Side-chain recognition between a nanobody and a NIPSNAP family protein

The target is a NIPSNAP family protein from Actinomycetes, possibly a single domain of it. The binder is a 121-residue nanobody, numbered sequentially rather than by an antibody scheme. All structures and binding effects described here are computed predictions, not experimental findings.

Target sequence: MFYEIRRENGFPGKGDDLARSMADQVIPVHEANGMTVLGSFRIPDEDAVVWIRRFTSVAEKVEILEAVHESAEWQGIEEAVAGVVKNSETTRLEALPGSALQ

Starting nanobody: QVQLQESGGGLVQAGGSLRLSCAASGRDLFTGDNGWFRQAPGKEREFVAAIYFYFGITNYADSVKGRFTISRDNAKNTVYLQMNSLKPEDTAVYYCAAAEGRGKPREYAYWGQGTQVTVSS

Co-folded model of the target and the binder:
């Protein structure tokens, strides 16, 4: 089991649009395809969103992301997402002993 | 205008390896999905491999899984296909493809001219 923190960097001035797209479209589509999303956050004063995901294995992560990519829901929103997301960064995390998230 | 140029094809014996490269030229960079396709004489063009920009994951045709690896070097504006354990059935012209850009990441708008791969038994 591991976690990821993913930062979505939006185009300049698109932070509100990015946050809406993440909350209303992107994250719900990922959850509908079996992703466990622990939280999502707007970074104040930046055009960026951070979200935290949990996976049981790398194989599960790949299966979920392939399912999202192939889903009708993703295909229906991907052009709009490309209009607000400039780039993304993902960092793999493992829980420390005593972390509230295990 | 993106122009794609494949290289690295050639003649190789069964069991051998080749690495194909696809260099993009022009002002546009690879900002969407990238793929490799192939066409054997008398057959339809078939999917080989893709790398999906937003997700950072790869997909392969069943016939090449475990033998072929797609990768991308954004700094060099280049996509690669590493082909290991080659079989005579892999003989084909290989084409690279790129999405038009961020607004159309799933539609391959740009195609190379192809590079011949011939695997002898």
């Amino acid at each position: 089991m591991f976690y990821e923190i993913r930062r979505e960097n939006g185009f300049p001035g698109k932070g509100d649009d990015l946050a809406r797209s993440m909350a209303d479209q992107v994250i719900p589509v990922h959850e509908a395809n079996g992703m466990t999303v622990l939280g999502s956050f707007r970074i104040p004063d930046e055009d960026a969103v951070v979200w935290i995901r949990r996976f049981t294995s790398v194989a599960e992560k790949v299966e979920i992301l392939e399912a999202v990519h192939e889903s009708a829901e993703w295909q229906g929103i991907e052009e709009a997402v490309a209009g607000v997301v400039k780039n993304s960064e993902t960092t793999r995390l493992e829980a420390l002993p005593g972390s509230a998230l295990q | 205008q993106v122009q794609l140029q494949e290289s690295g094809g050639g003649l190789v014996q069964a069991g051998g390896s080749l690495r194909l490269s696809c260099a993009a030229s022009g002002r546009d960079l690879f900002t969407g999905d990238n793929g490799w396709f192939r066409q054997a004489p008398g057959k339809e063009r078939e999917f080989v491999a893709a790398i999906y920009f937003y997700f950072g994951i790869t997909n392969y045709a069943d016939s090449v899984k475990g033998r072929f690896t797609i990768s991308r070097d954004n700094a060099k504006n280049t996509v690669y296909l590493q082909m290991n354990s080659l079989k005579p059935e892999d003989t084909a012209v290989y084409y690279c493809a790129a999405a038009e850009g961020r607004g159309k990441p799933r539609e391959y708008a740009y195609w190379g001219q192809g590079t011949q791969v011939t695997v002898s038994s």

The site is largely helical. It includes the target's Leu65, Val68, His69 and Trp74 and the acidic Glu66, Glu70, Glu78 and Glu79, bordered by strand residues Arg6, Glu8 and Lys86 to Ser88. Each candidate is made from, and compared with, the best design so far, called the reference.

1. The first candidate carries A99R in CDR3, where the alanine has no steady hold on the target. Predicted engagement improves, and this becomes the reference. Arg99 forms a salt bridge with the target's Glu78, and the pose shifts, bringing the binder's Phe30 against Val85, Asn87 and Ser88. Some CDR3 contacts are lost, including Arg106's salt bridge to Glu70, but the new charge pair and aromatic packing probably outweigh them.

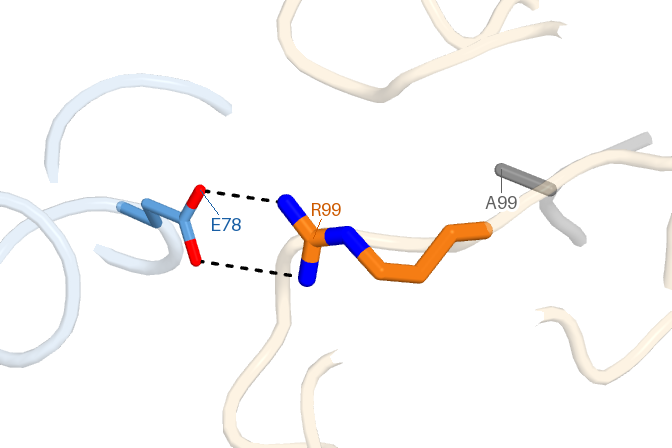
A99R beside Glu78, with the old side chain in gray, the new one in orange and target residues in blue. Throughout, dashed lines are the polar contacts of just the one model drawn; the text goes by what most predictions agree on, which may be fewer bonds.

2. K104P replaces a CDR3 lysine that makes no lasting contact. The predicted verdict for binding is no real change, and the reference stands. Pro104 only grazes the target's Gln75, which suggests that little depends on this side chain.

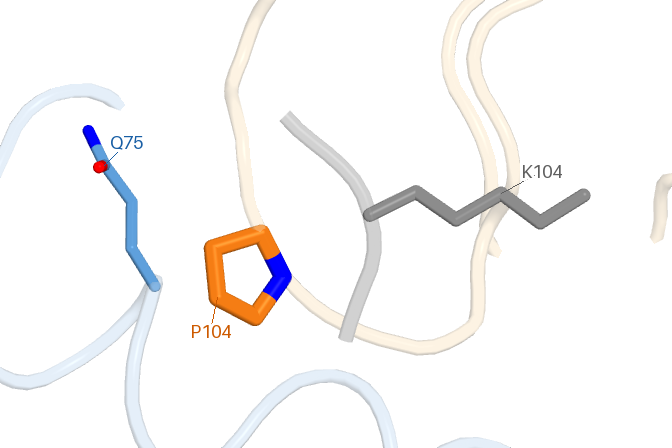
K104P and the target's Gln75.

3. R99K exchanges the arginine paired with the target's Glu78 for another cation. The variant is expected to bind less well and is set aside. Lys99 finds no steady partner, and the binder's Phe30 leaves Asn87 and Ser88, although Arg106 regains Glu70. Charge alone seems insufficient: arginine's reach and broad guanidinium group may be needed to hold the carboxylate.

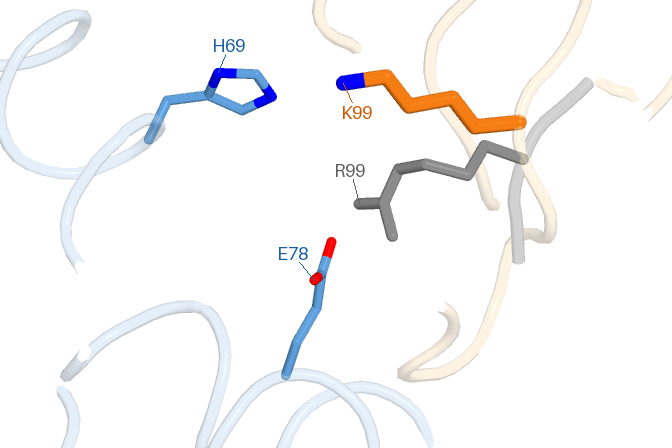
R99K with the target's His69 and Glu78.

4. R102G and G103R together move an arginine one step along CDR3. Beforehand, Arg102 packs against the target's Glu79, which Gly103 just brushes. Predicted affinity climbs, and both substitutions enter the reference. Gly102 lightly touches Glu78 and Glu79, Arg103 has no regular partner, and the binder's Gly101 loses a backbone hydrogen bond to Glu79. These contacts do not explain the gain.

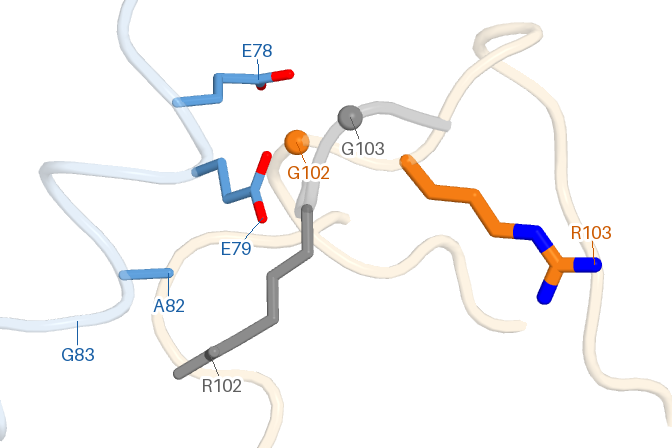
R102G and G103R near the target's Glu78, Glu79 and Ala82.

5. This candidate combines F30L, Y54F and G102E. In the reference, Phe30 of CDR1 lies along the target's Val85 to Ser88, and Gly102 skims Glu78 and Glu79. Tyr54 of CDR2 packs against Glu8 and Trp74, hydrogen-bonding to Glu8 and, through its backbone, to Arg6. The set is predicted to be strongly affinity-reducing and is dropped. No reliable pose emerges. The smaller side chain at 30, the missing hydroxyl at 54 and an acid placed near acids could each contribute.

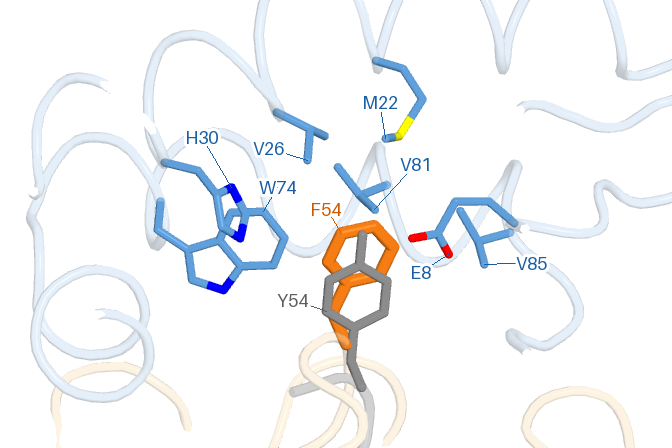
Y54F with the target's Glu8, Val26, His30 and Trp74.

6. F30S, I57L and R103S alter the phenylalanine on the target's Val85 to Ser88, a CDR2 isoleucine resting on Leu65 and Glu66, and an unengaged arginine. Modelled engagement falls sharply, so none is retained. Leu57 keeps the isoleucine's contacts, neither serine engages, and the binder's Asp33 comes close to the like-charged Glu78. Loss of the aromatic packing is a plausible cause, though it is not tested alone.

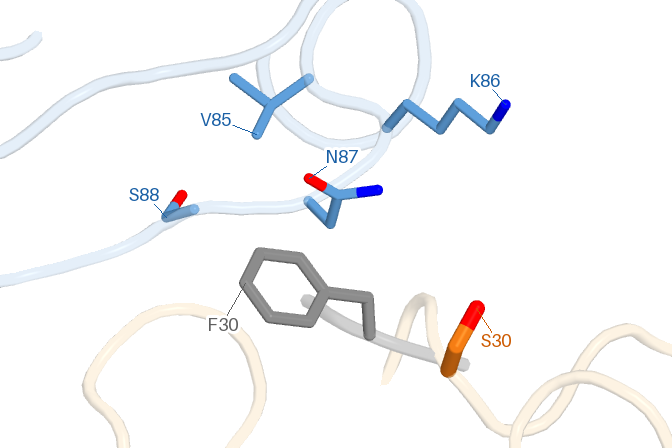
F30S beside the target's Val85, Lys86, Asn87 and Ser88.

7. Y54S shortens the tyrosine that meets the target's Arg6, Glu8 and Trp74. The computed verdict is severe impairment, and the tyrosine stays. The binder cannot be placed with confidence. Serine keeps a hydroxyl, but presumably can neither carry it as far as Glu8 nor replace the ring against Trp74.

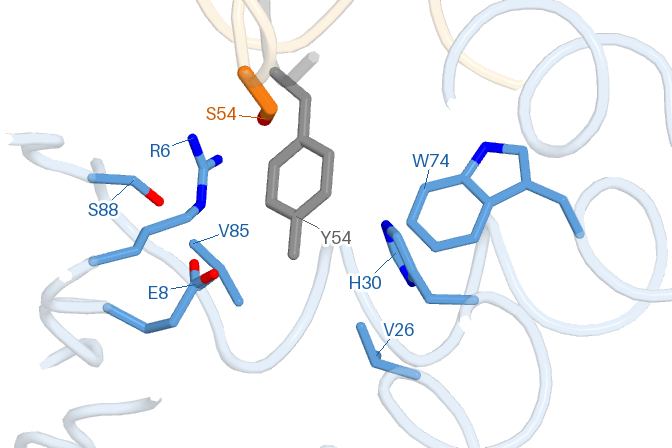
Y54S laid onto the reference pose, with the target's Arg6, Glu8 and Trp74.

8. F55H, T58R and R99H are introduced together. Phe55 of CDR2 sits among the target's Leu65, Val68, His69 and Trp74, Thr58 grazes Glu66, and Arg99 pairs with Glu78. The variant is expected to be far less able to bind and is discarded. Its pose is too uncertain to read. Histidine is polar for the mostly hydrophobic patch around 55, and short and usually uncharged as a partner for Glu78, but the individual effects cannot be separated.

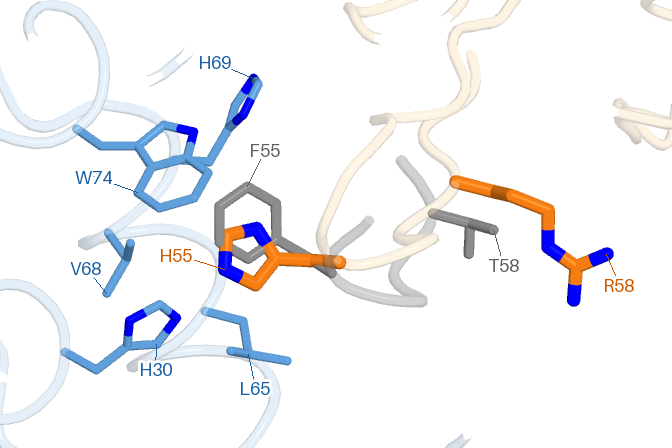
F55H and T58R with the target's Leu65, Val68, His69 and Trp74.

9. T31N changes a CDR1 threonine that rests on the target's Ala82. Predicted affinity slips, and the reference is kept. Asn31 preserves that contact and adds a hydrogen bond to the Val85 backbone, while neighbouring Phe30 loses Ser88. The new bond may not repay the cost of desolvating an amide and disturbing the adjacent ring.

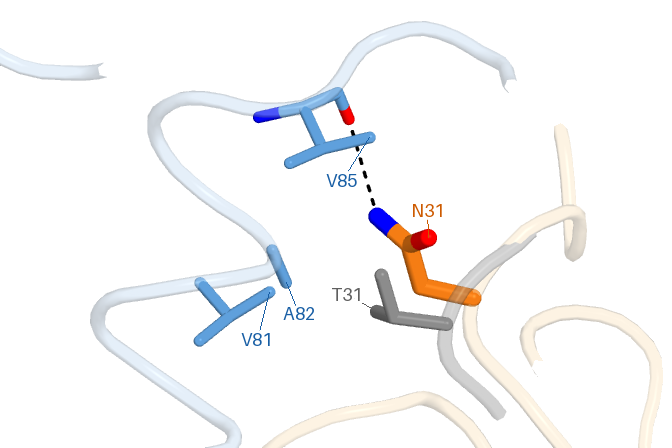
T31N with the target's Val81, Ala82 and Val85.

10. F53W enlarges a CDR2 residue with no steady contact, while G101P replaces a glycine lightly touching the target's Glu78 and Ala82. The pair is predicted to be affinity-neutral and is not adopted. Trp53 hydrogen-bonds to Glu78 and packs against it, Val81 and Ala82, and Pro101 settles on Glu78 and Ala82. However, the binder's Phe30 loses Val85, Asn87 and Ser88, and Asp33 approaches Glu78. Gains and losses appear to cancel.

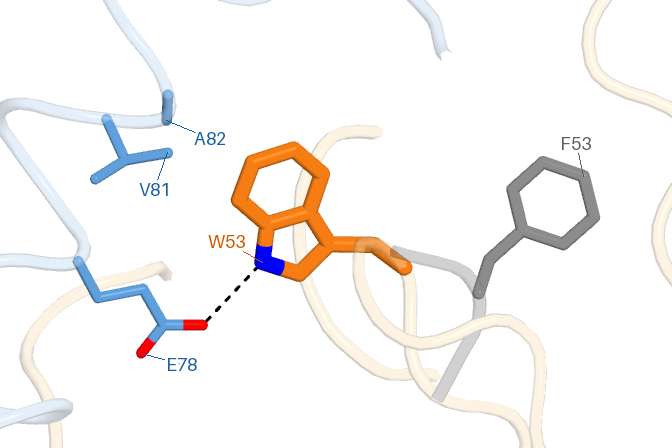
F53W with the target's Glu78, Val81 and Ala82.

11. Y54T, F55V and R99L replace the two rings that meet the target's Trp74 and the arginine that pairs with Glu78. Computed engagement is greatly reduced, and the candidate goes no further. No dependable pose is found. The small branched residues probably leave the aromatic site underfilled, and leucine cannot form a salt bridge, though their shares of the loss are unknown.

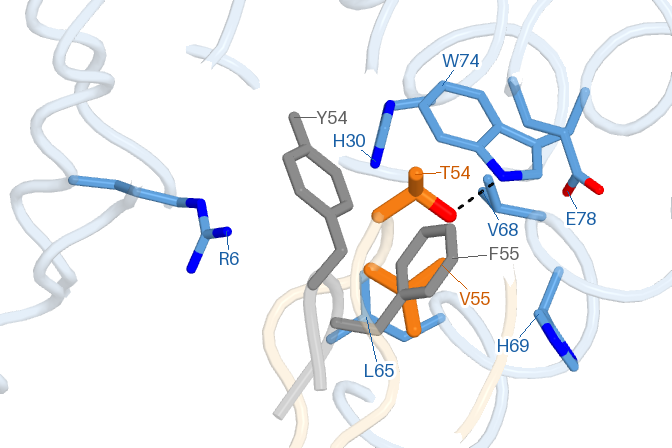
Y54T and F55V with the target's Arg6, Leu65, Val68, His69 and Trp74.

12. F30Q and G102Q put glutamine in place of the ring on the target's Val85 to Ser88 and the glycine beside Glu78 and Glu79. Binding is predicted to be impaired, leaving the reference unchanged. Gln30 only brushes the target's Phe11, Val85 and Lys86, and Gln102 makes glancing contact with Gln75 and Glu78. A flexible amide seems a poor stand-in for a flat ring, although either substitution may contribute.

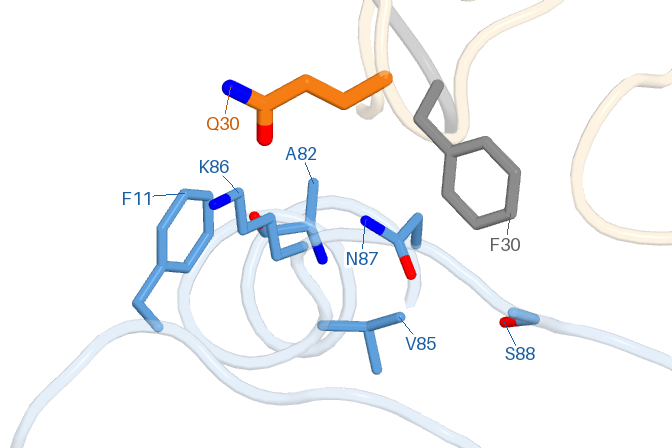
F30Q with the target's Phe11 and Val85 to Ser88.

13. Y52S removes a CDR2 ring that packs against the target's His69. The variant is expected to bind far more weakly and is not kept. It yields no trustworthy pose. Serine is probably too small to cover the imidazole, and the tyrosine may also support its own loop.

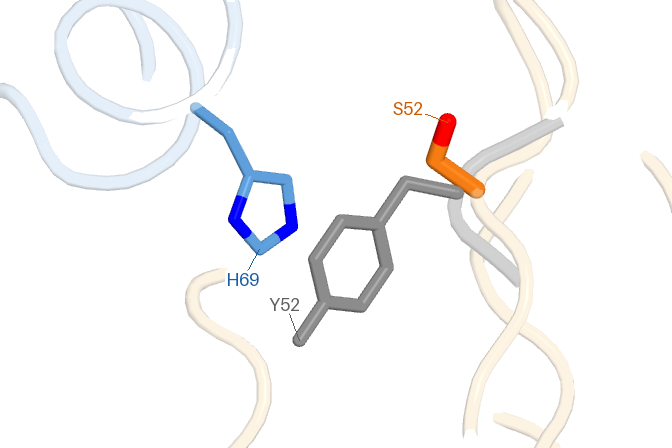
Y52S laid onto the reference pose, with the target's His69.

14. D33E and Y52Q both alter partners of the target's His69: Asp33 of CDR1 hydrogen-bonds to it, and Tyr52 packs against it. Modelled affinity drops steeply, and both original residues remain. Gln52 still touches His69 and gains a hydrogen bond to Glu78, but Glu33 has no stable contact, and the binder's Phe30 loses most of its packing. Recognition of His69 may depend on the short acid, the ring or both.

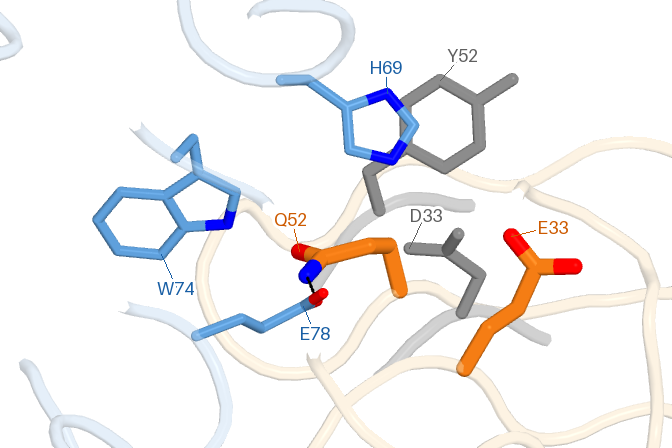
D33E and Y52Q with the target's His69, Trp74 and Glu78.

15. I57L, G101P and K104P are combined. Ile57 rests on the target's Leu65 and Glu66, Gly101 skims Glu78 and Ala82, and Lys104 now grazes Gln75. The set is predicted to be affinity-enhancing and becomes the reference. Leu57 additionally reaches Val62, Pro101 packs against Glu78 and Ala82, and Pro104 remains peripheral. The binder's Pro105 meets Glu70, and Arg106 trades His69 and Gln75 for a salt bridge to that glutamate. Added packing and a stiffer CDR3 may cooperate. Each substitution has appeared in an earlier candidate that brought no gain, and none can take the credit alone.

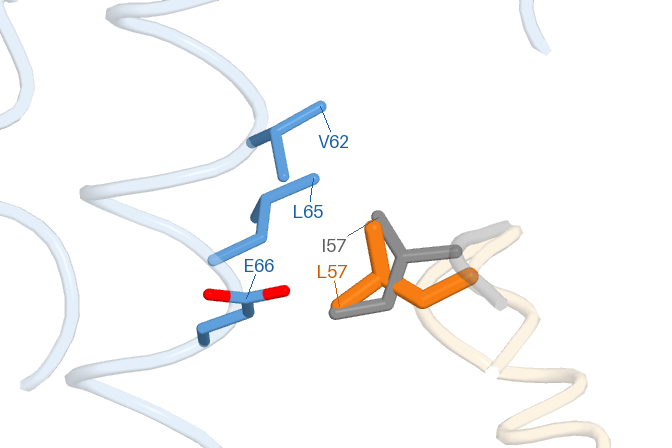
I57L with the target's Val62, Leu65 and Glu66.

16. D28T replaces a CDR1 aspartate in marginal contact with the target's Lys86. Predicted engagement is comparable to that of the reference, which is retained. Thr28 makes no persistent contact, suggesting that the acid contributes little.

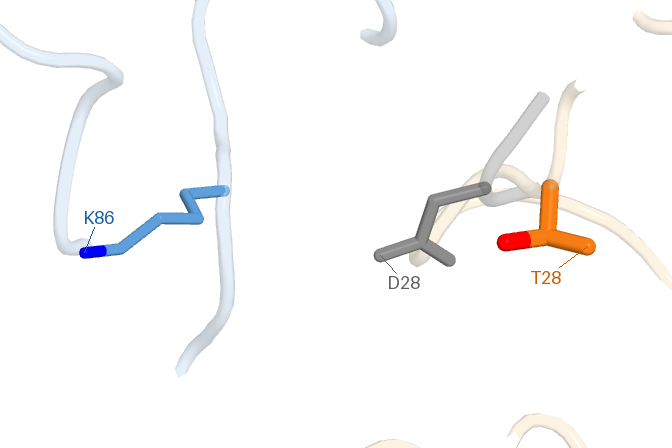
D28T and the target's Lys86.

The best design is candidate 15, carrying I57L, A99R, G101P, R102G, G103R and K104P. Its interface is modelled with confidence, and it is predicted to bind far better than the starting nanobody.

Final nanobody: QVQLQESGGGLVQAGGSLRLSCAASGRDLFTGDNGWFRQAPGKEREFVAAIYFYFGLTNYADSVKGRFTISRDNAKNTVYLQMNSLKPEDTAVYYCAAREPGRPPREYAYWGQGTQVTVSS

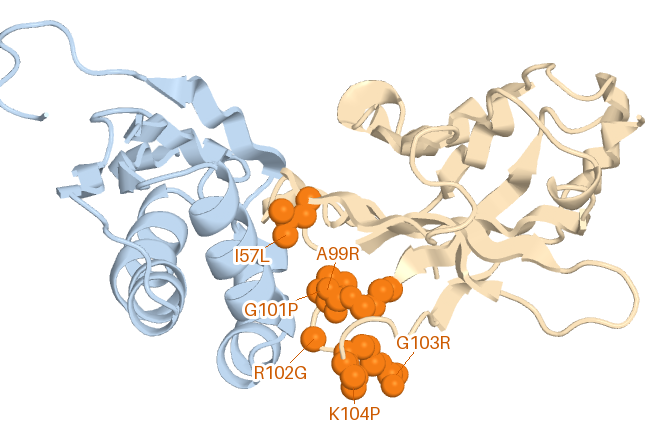
The final complex, with the target in pale blue, the binder in pale orange and the side chains that differ from the start as orange spheres.

For this target, the predictions favor an aromatic CDR2, with Tyr52 against His69, Tyr54 against Glu8 and Trp74, and Phe55 in the patch around Leu65 and Val68. The evidence is most direct for the two tyrosines, each changed on its own. In CDR1, the preferred design keeps Phe30 along the target's Val85 to Ser88, Thr31 on Ala82 and Asp33 bonded to His69.

The acidic helical surface is best met by arginine at binder position 99, paired with Glu78. The favored CDR3 also has Gly102, whose backbone hydrogen-bonds to Glu78 in the final model, and Arg106 paired with Glu70. Leu57 and prolines at 101 and 104 are favored as a set. The predictions argue against shrinking the interface rings or making them polar, against treating lysine as equivalent to arginine at 99, and against adding hydrogen bonds at the expense of existing packing.